Binder variants against a bacterial YprB ribonuclease H-like protein

The starting design is a 76-residue helical minibinder that rests mainly through its third helix on the target, a bacterial YprB ribonuclease H-like domain-containing protein.

Target sequence: MSHKYLAFDIETAKVLPENVSDLNSFRPLGITCAAIWCTEKNEPEVFYSETPDGFPAPQMSEQDLVSLIKYIQQKVDSGYTIITHNGLGFDFDILAEESGHFSACRKLALQHVDMMYHFFCGKGFPISLNAAAKAIGLSKPADIDGAVAPTLWKEKEYQKVLEYVAQDCRLTLDIAETSEQNDRISWITQRGKQSYFELPSGWLTVEQASKLPLPDTSWMDNPWPRSKFTHWLE

Starting binder sequence: QKTAKELVAEYRANPPQGSDSPRSKALREELRQIIDRLEEVMKQGDGPAQQFEQHQLIEDYKEVMEEHQQAIAEEQ

The predicted pose of the binder on its target:
């Protein structure tokens, strides 16, 4: 059975040093823009704040972020399931901080599907969006990623950033739908072998995935606890 | 099952031995390249990409090691 999905993704505002190991030490990060892409639509919706002279603002206002949260909630109330890659551990955490609407963001985060979190709960390690994309014949442009988006926004390359965040939403939807149809999420190993993680009941919400048995992580030097992603919900 | 640190340490202390056949040598070179890459990934930190790649490299090492053992057995 196909779900009506709403992909959601943000871009942060703060320009960070190279090789940052702890993003939380640089918070607040700010949000420059967001994108939403609903399953049946052939184009995204993008969100950003404007200065009085009509240009995109350096970051979204608290008021515009609250409006975005309300808009997403209305879509969920109308039957959409939010789908993300690490929205639990990143997008909703940051949105809660920047908007001040923790209770609303917590509720949305718990009831949404985070593909990375579901995979992580089952396997004990995360899957990258790029690895999953390659397994279904898709890819992202190599010259733009999330680490450079704040710099591009500051340099006023707004359209490039908006296209990037929208492209990530489209890719998230494509992976989510293909994986649901195949009852598995797949990736290709460096030796060219296809590997997969089974989805026998389809995608699980964050709340549902949190109830999965803990996987075997004895092979990992530094396994992450699930609280790495969920700590902000308390 | 061995962690990345255990696997690297074991390899560096006692690299696999085998014949001079081109196949055996190629498989041992592949094992070395996997270990070198695994060490490099461990130095990059403990982020999502690093954990994902470590898993892939550990699985690749097991596969190549099995192929190497098969090649030695077939040569005898």
């Amino acid at each position: 059975m196909s779900h009506k999905y709403l992909a959601f993704d943000i871009e942060t505002a703060k320009v960070l040093p190279e090789n940052v190991s702890d993003l939380n030490s640089f918070r607040p990060l700010g949000i420059t823009c967001a994108a939403i892409w609903c399953t049946e639509k052939n184009e995204p919706e993008v969100f950003y704040s404007e200065t009085p002279d009509g240009f995109p603002a350096p970051q979204m206002s608290e008021q515009d972020l609250v409006s975005l949260i309300k808009y997403i909630q209305q879509k969920v109330d109308s039957g959409y399931t939010i789908i993300t890659h690490n929205g639990l551990g990143f997008d909703f955490d940051i949105l809660a901080e920047e908007s001040g609407h923790f209770s609303a963001c917590r509720k949305l985060a718990l009831q949404h599907v985070d593909m990375m979190y579901h995979f992580f709960c089952g396997k004990g390690f995360p899957i990258s969006l790029n690895a999953a994309a390659k397994a279904i014949g898709l890819s992202k442009p190599a010259d733009i990623d999330g680490a450079v988006a704040p710099t591009l926004w500051k340099e006023k390359e707004y359209q490039k950033v908006l296209e990037y965040v929208a492209q990530d939403c489209r890719l998230t939807l494509d992976i989510a739908e293909t994986s649901e149809q195949n009852d598995r999420i797949s990736w290709i190993t460096q030796r060219g072998k296809q590997s997969y993680f089974e989805l026998p009941s389809g995608w699980l919400t964050v709340e549902q995935a949190s109830k999965l048995p803990l996987p075997d992580t004895s092979w990992m030097d530094n396994p992450w606890p699930r609280s790495k992603f969920t700590h902000w919900l308390e | 099952q061995k962690t990345a640190k255990e696997l690297v340490a074991e390899y560096r202390a006692n690299p696999p031995q085998g014949s001079d056949s081109p196949r055996s040598k190629a498989l041992r070179e592949e094992l070395r390249q996997i270990i070198d890459r695994l060490e490099e990934v461990m130095k990059q930190g403990d982020g999502p990409a690093q954990q994902f790649e470590q898993h892939q490299l550990i699985e690749d090492y097991k596969e190549v090691m099995e192929e190497h053992q098969q090649a030695i057995a077939e040569e005898q």

Binder Phe52 sits among target Phe125, Ile127, Ala131 and Trp187. The binder's N-terminus and the first part of helix 3 meet the target loop running from Trp219 to Trp224, while binder glutamates pair with target Arg191 and Lys193. All structures and outcomes here are computed predictions, not measurements, and real binding may differ.

Each mutant is compared with the working design, the best binder so far. Residues belong to the binder unless marked as the target's.

What do Ala4 to Arg and Phe52 to Met do to the predicted strength of the complex? They weaken it greatly, and the working design stays. Ala4, in helix 1, only grazes target Trp219 and Asp221, whereas Phe52 occupies a hydrophobic patch. Flexible methionine may cover that patch less well than a ring, but the mutant cannot be placed reliably and neither edit is tested alone.

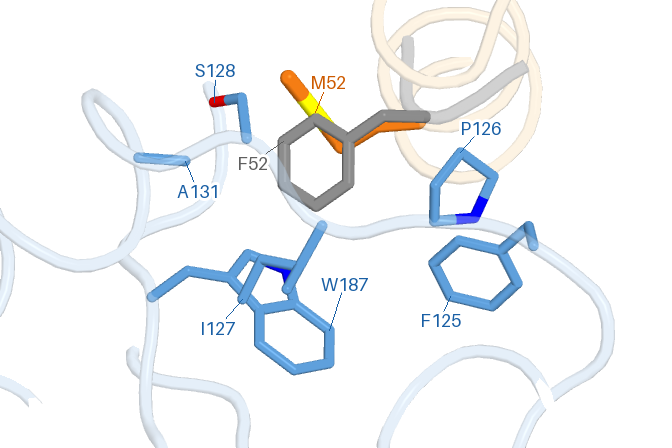
Phe52 to Met overlaid on the earlier pose near target Phe125, Ile127 and Trp187, with the old side chain gray, the new one orange and target residues blue. Dashes in these pictures mark polar contacts in a single prediction; only those that persist from model to model count as bonds in the text.

Do Phe52 to Val, His55 to Leu, Glu63 to Gln and Val64 to Tyr weaken the interaction? Yes, the predicted interaction is far weaker. Beforehand, these helix 3 residues reach both the aromatic and basic patches, with His55 against target Phe125 and Trp219, Glu63 paired with target Arg191 and Lys193, and Val64 beside that arginine. Removing two rings and a charge could undermine both patches, though the new contacts are uncertain.

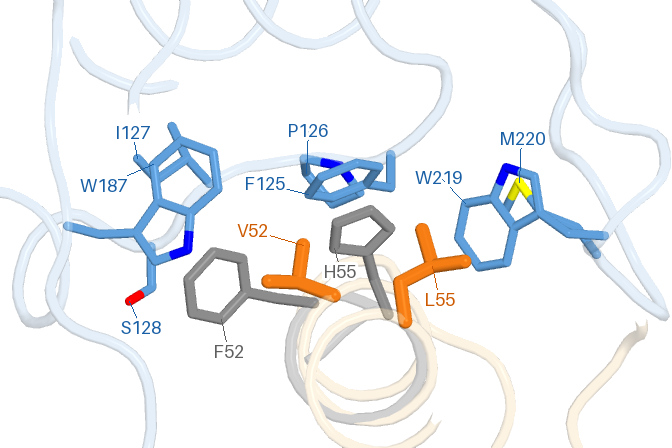
Phe52 to Val and His55 to Leu overlaid on the earlier pose near target Phe125, Trp187 and Trp219.

True or false: a mutant with Thr3 to Met, Gln51 to Val, Phe52 to Tyr and Glu67 to Ala would outperform the working design. False, it is expected to bind far worse. The edits remove side chains that hydrogen-bond to target Asp221 (Thr3) and the target Asn222 backbone (Gln51), or pair with target Arg191 (Glu67). Tyrosine also brings a hydroxyl to a hydrophobic site. No dependable pose emerges to show which change matters.

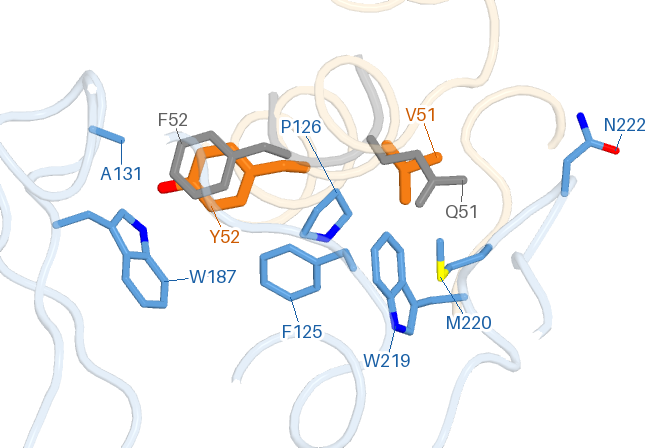
Phe52 to Tyr and Gln51 to Val overlaid on the earlier pose near target Phe125, Trp187 and Asn222.

What is the verdict on Thr3 to His, Ile58 to Phe and Val64 to Gln: a help, a hindrance or neither? A hindrance to predicted binding. Thr3, in the N-terminal tail, lies along target Trp219, Met220 and Asp221, while Ile58 and Val64 lean on target Trp219 and Arg191, respectively. The larger replacements may fit poorly, but their placement is unresolved.

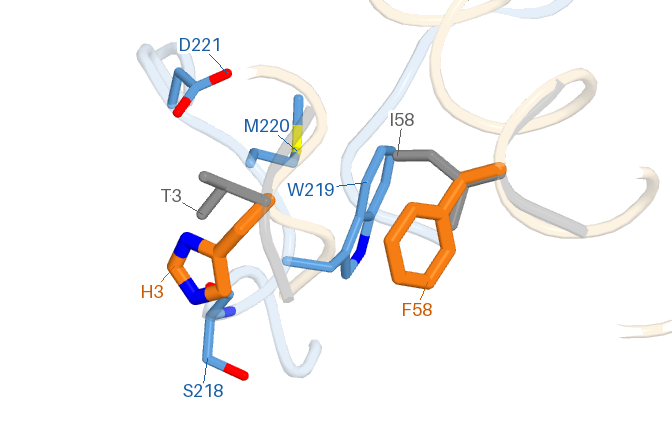
Thr3 to His and Ile58 to Phe overlaid on the earlier pose near target Trp219 and Asp221.

Weaker or stronger: the binder with Lys5 to Asn, His55 to Phe and Gln56 to Trp? Weaker, by prediction. In the working design, Lys5 holds target Asp221 through a backbone hydrogen bond, and Gln56 hydrogen-bonds to target Trp187. Two bulkier neighbors at 55 and 56 might crowd the target's aromatic surface, although the modelled arrangement is too uncertain to confirm this.

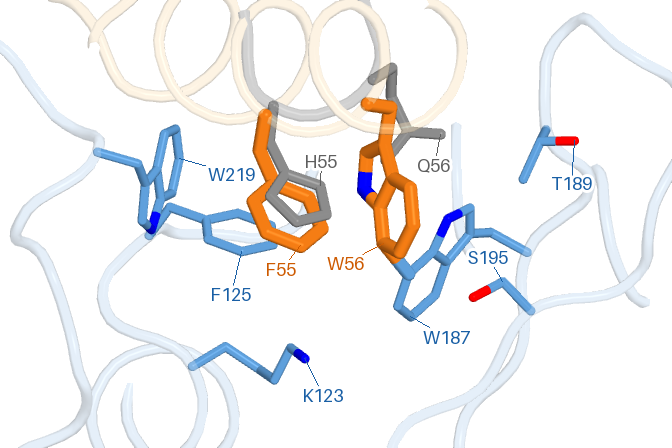
Gln56 to Trp and His55 to Phe near target Phe125, Trp187 and Trp219.

What do Ala4 to Ser, Gly47 to Ser, Glu53 to Asn and Leu57 to Met do to the strength of the complex? Nothing notable is predicted, so none is kept. Positions 4, 47 and 57 have little target contact before or after. The hydrogen bonds from Glu53 to target Gln190 and from Gln51 to target Asn222 disappear, suggesting that neither is essential here.

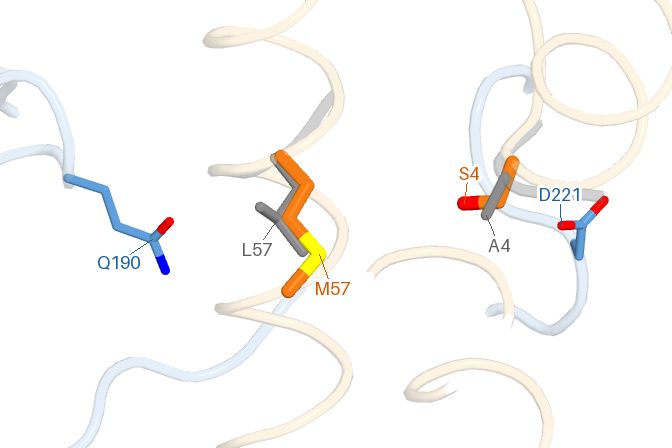
Ala4 to Ser and Leu57 to Met with target Asp221 and Gln190.

Does Pro48 to Ala weaken the interaction? No, the predicted interaction tightens greatly, and this mutant becomes the working design. Alanine, at the start of helix 3, touches target Pro126 and Trp224 just as proline does, while nearby Asp46 gains packing against target Asn222. Removing proline's rigid ring may let the helix end and adjoining loop settle better, though the contacts change little for so large an effect.

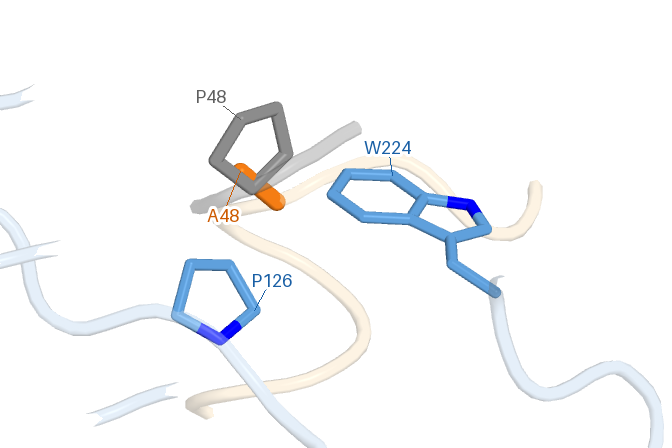
Pro48 to Ala beside target Pro126 and Trp224.

True or false: the Asp46 to Glu mutant would outperform the working design. False, it is predicted to bind less well. Both side chains hydrogen-bond to and rest against target Asn222, but this loop position loses its backbone hydrogen bond to target Trp224. Since the charge is unchanged, the extra methylene probably disturbs a close fit.

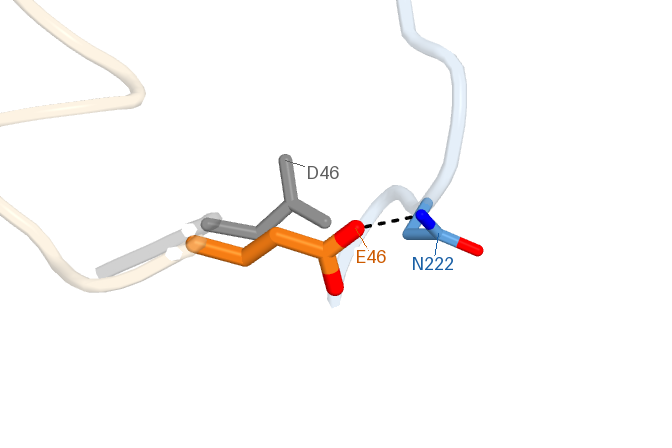
Asp46 to Glu beside target Asn222.

Is Ile58 to Leu a help, a hindrance or neither? Neither, really, for computed binding, so isoleucine stays. Both isomers lie against target Trp219, whose broad ring seems indifferent to where the side chain branches.

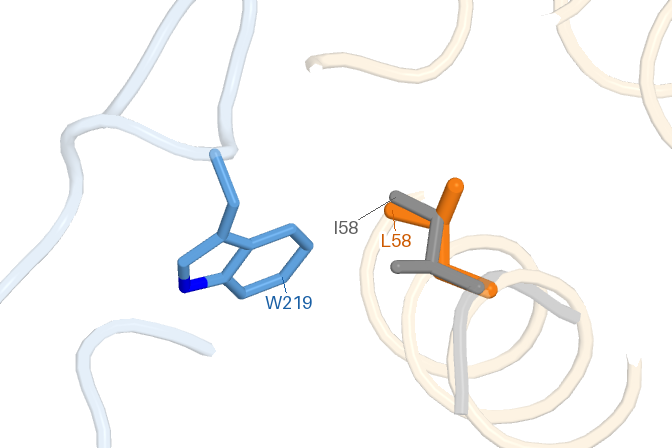
Ile58 to Leu beside target Trp219.

Weaker or stronger: the binder with Gln1 to Ala, Ala48 to Phe and Leu57 to Phe? Neither, as modelled, and the working design stands. Phe48 reaches beyond alanine's partners to target Asn86, Met116 and Phe229, while Ala1 settles on target Trp219 and Phe57 on target Gln190. However, Asp46 loses its backbone bond to target Trp224, and Gln51 leaves target Met220. The gains and losses may cancel.

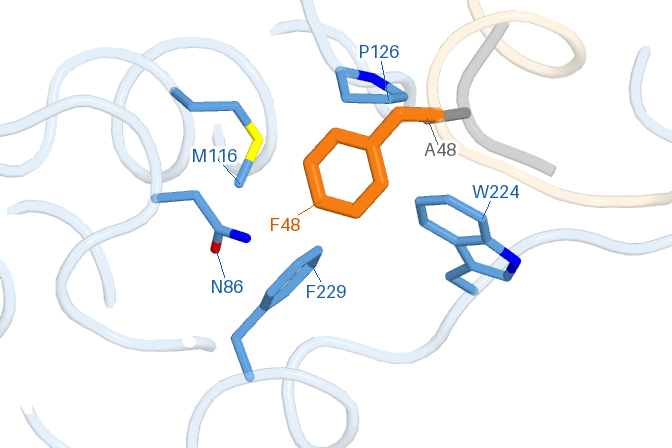
Ala48 to Phe among target Asn86, Met116, Pro126, Trp224 and Phe229.

What do Glu30 to Phe, His55 to Met, Gln56 to Thr and Asp60 to Gly do to the complex? They sharply reduce its predicted strength. Glu30, in helix 2, and Asp60 both contact target Arg191 beforehand, and Gln56 only skims the strand bearing target Trp187. Losing the Glu30 salt bridge or the His55 ring could be costly, but there is no trustworthy pose to examine.

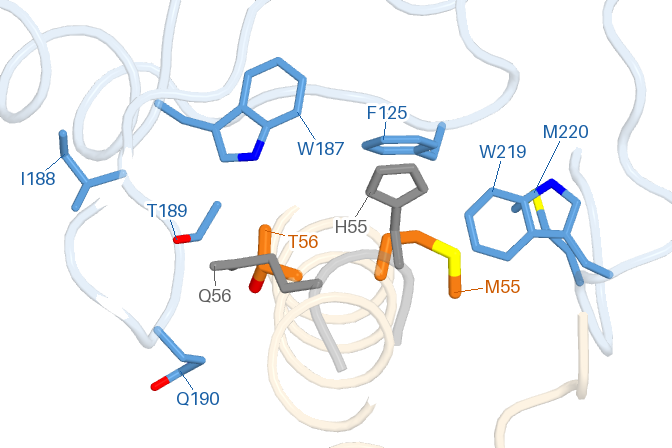
His55 to Met and Gln56 to Thr near target Phe125, Trp187 and Trp219.

Do Lys5 to Arg, Ile35 to Leu, Gln51 to Leu and Ile58 to Tyr weaken the interaction? No, it is expected to tighten, and all four enter the working design. Arg5 forms a salt bridge with target Asp221, and Ala4 gains a backbone-to-backbone hydrogen bond with target Trp219. Tyr58 offers that tryptophan an aromatic partner, Leu51 keeps glutamine's packing, and position 35 stays off the interface. Better contact with the target loop is a plausible cause, but no single edit can take the credit.

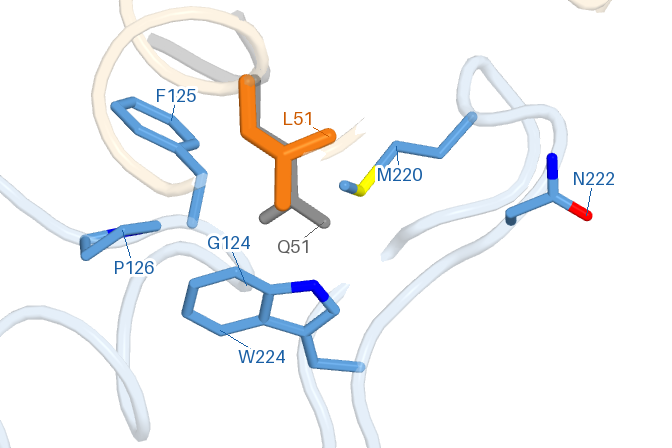
Gln51 to Leu near target Pro126, Met220 and Trp224.

True or false: a mutant with His55 to Phe, Val64 to Ser and Glu67 to Gln would outperform the working design. False, its predicted binding falls far short. Phe55 adds contacts with target Lys123 and Trp187, but positions 64 and 67 both let go of target Arg191, and Gln56 loses a hydrogen bond to the target Ile188 backbone. The lost packing and salt bridge may dominate, or phenylalanine may itself fit badly.

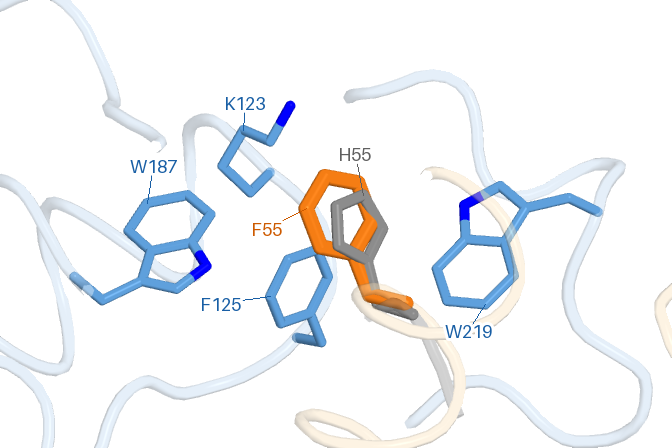
His55 to Phe among target Lys123, Phe125, Trp187 and Trp219.

What is the verdict on Glu30 to Lys with Asp46 to Pro: a help, a hindrance or neither? A major hindrance to modelled binding. Lys30 loses the salt bridge to target Arg191, which may now repel it, and Val64 also parts from that arginine. Proline, lacking both a carboxylate and a backbone NH, gives up the hydrogen bonds to target Asn222 and Trp224. Either site could account for the drop.

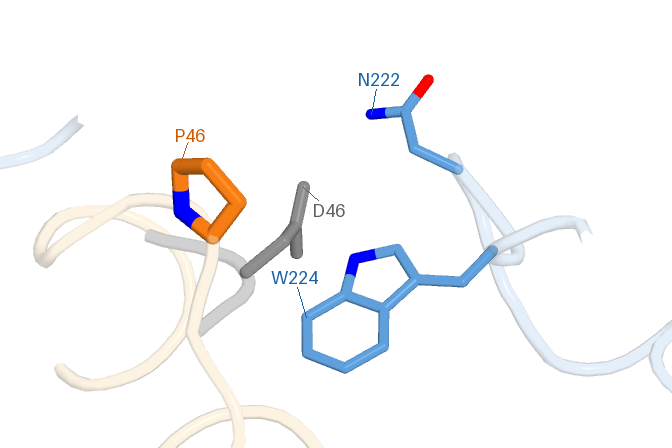
Asp46 to Pro near target Asn222 and Trp224.

Weaker or stronger: the binder with Arg5 to Lys, Met42 to Leu and Leu51 to Gln? Stronger in the prediction, making this the working design. The restored Gln51 hydrogen-bonds to the target Asn222 backbone, and Asp46 gains packing on the same residue. Lys5 gives up arginine's salt bridge to target Asp221, which position 42, in helix 2, only brushes either way. Polar contact at 51 may help, and the result suggests that Arg5 and Leu51 are not needed for the earlier gain.

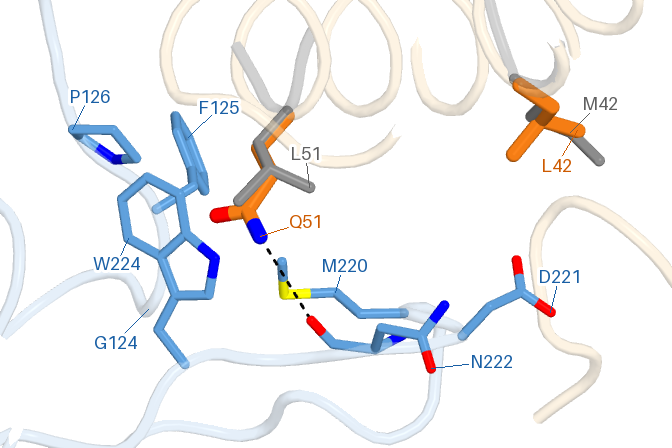
Leu51 to Gln and Met42 to Leu near target Asp221, Asn222 and Trp224.

What do Lys2 to Leu and Asp60 to Gly do to the strength of the complex? They are predicted to increase it, and both are kept. Position 2 remains at the fringe near target Ser218 and Trp219, while Gly60 loses aspartate's packing on target Arg191. Leu57 comes to rest on target Gln190, but Glu53 and Gln56 each lose a hydrogen bond. These contacts do not readily explain the gain.

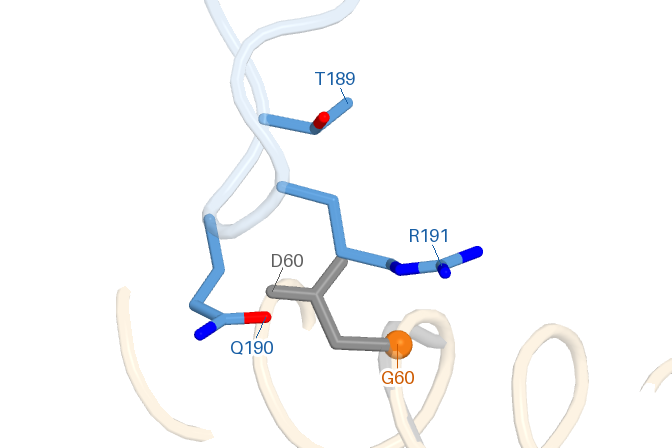
Asp60 to Gly near target Thr189, Gln190 and Arg191.

Do Glu30 to Leu and Asp46 to Glu weaken the interaction? Yes, the computed interaction is weaker, and neither is kept. Leu30 touches target Arg191 but cannot pair with its charge. Glu46 loses the hydrogen bonds to target Asn222 and Trp224, and Gln51 loses its own to target Asn222. Because Asp46 to Glu is unfavorable alone, leucine's share is unclear.

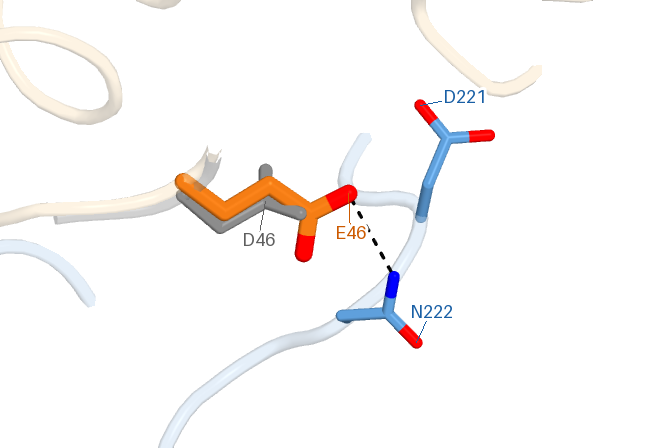
Asp46 to Glu near target Asp221 and Asn222.

The best design overall carries Lys2 to Leu, Ile35 to Leu, Met42 to Leu, Pro48 to Ala, Ile58 to Tyr and Asp60 to Gly. Its interface is modelled with confidence, and it is predicted to bind far better than the starting design.

Final binder sequence: QLTAKELVAEYRANPPQGSDSPRSKALREELRQILDRLEEVLKQGDGAAQQFEQHQLYEGYKEVMEEHQQAIAEEQ

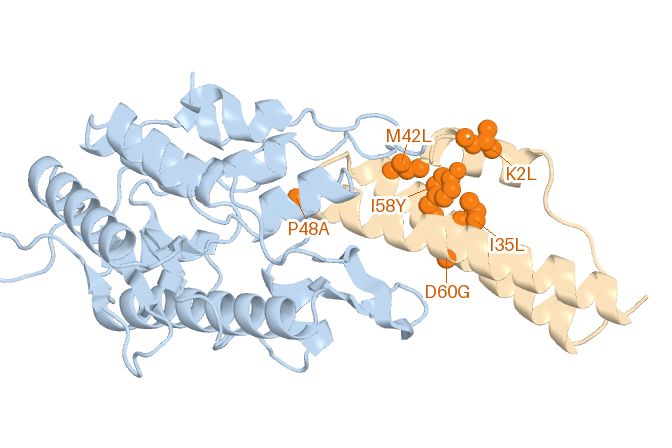
The whole final complex, with the target pale blue, the binder pale orange and side chains that differ from the start as orange spheres.

The predictions favor a binder that covers three target regions. On the hydrophobic surface around target Phe125, they favor keeping Phe52 and His55: every mutant replacing either fares worse, though always alongside other edits. Around target Arg191 and Lys193, they favor acidic Glu30, Glu63 and Glu67 with a compact, nonpolar Val64, again on evidence from combined edits. An acid at 60 appears dispensable.

Along the target loop from Trp219 to Trp224, the predictions favor hydrogen bonding from Thr3, Gln51 and the backbone at 4 and 5, plus a side chain such as tyrosine at 58 to lie against target Trp219. The clearest preferences, each from a single edit, are alanine over proline at 48 and short aspartate over glutamate at 46. The predictions argue against proline at either position, against stripping the glutamates from around target Arg191, and against adding bulk merely to touch more of the target.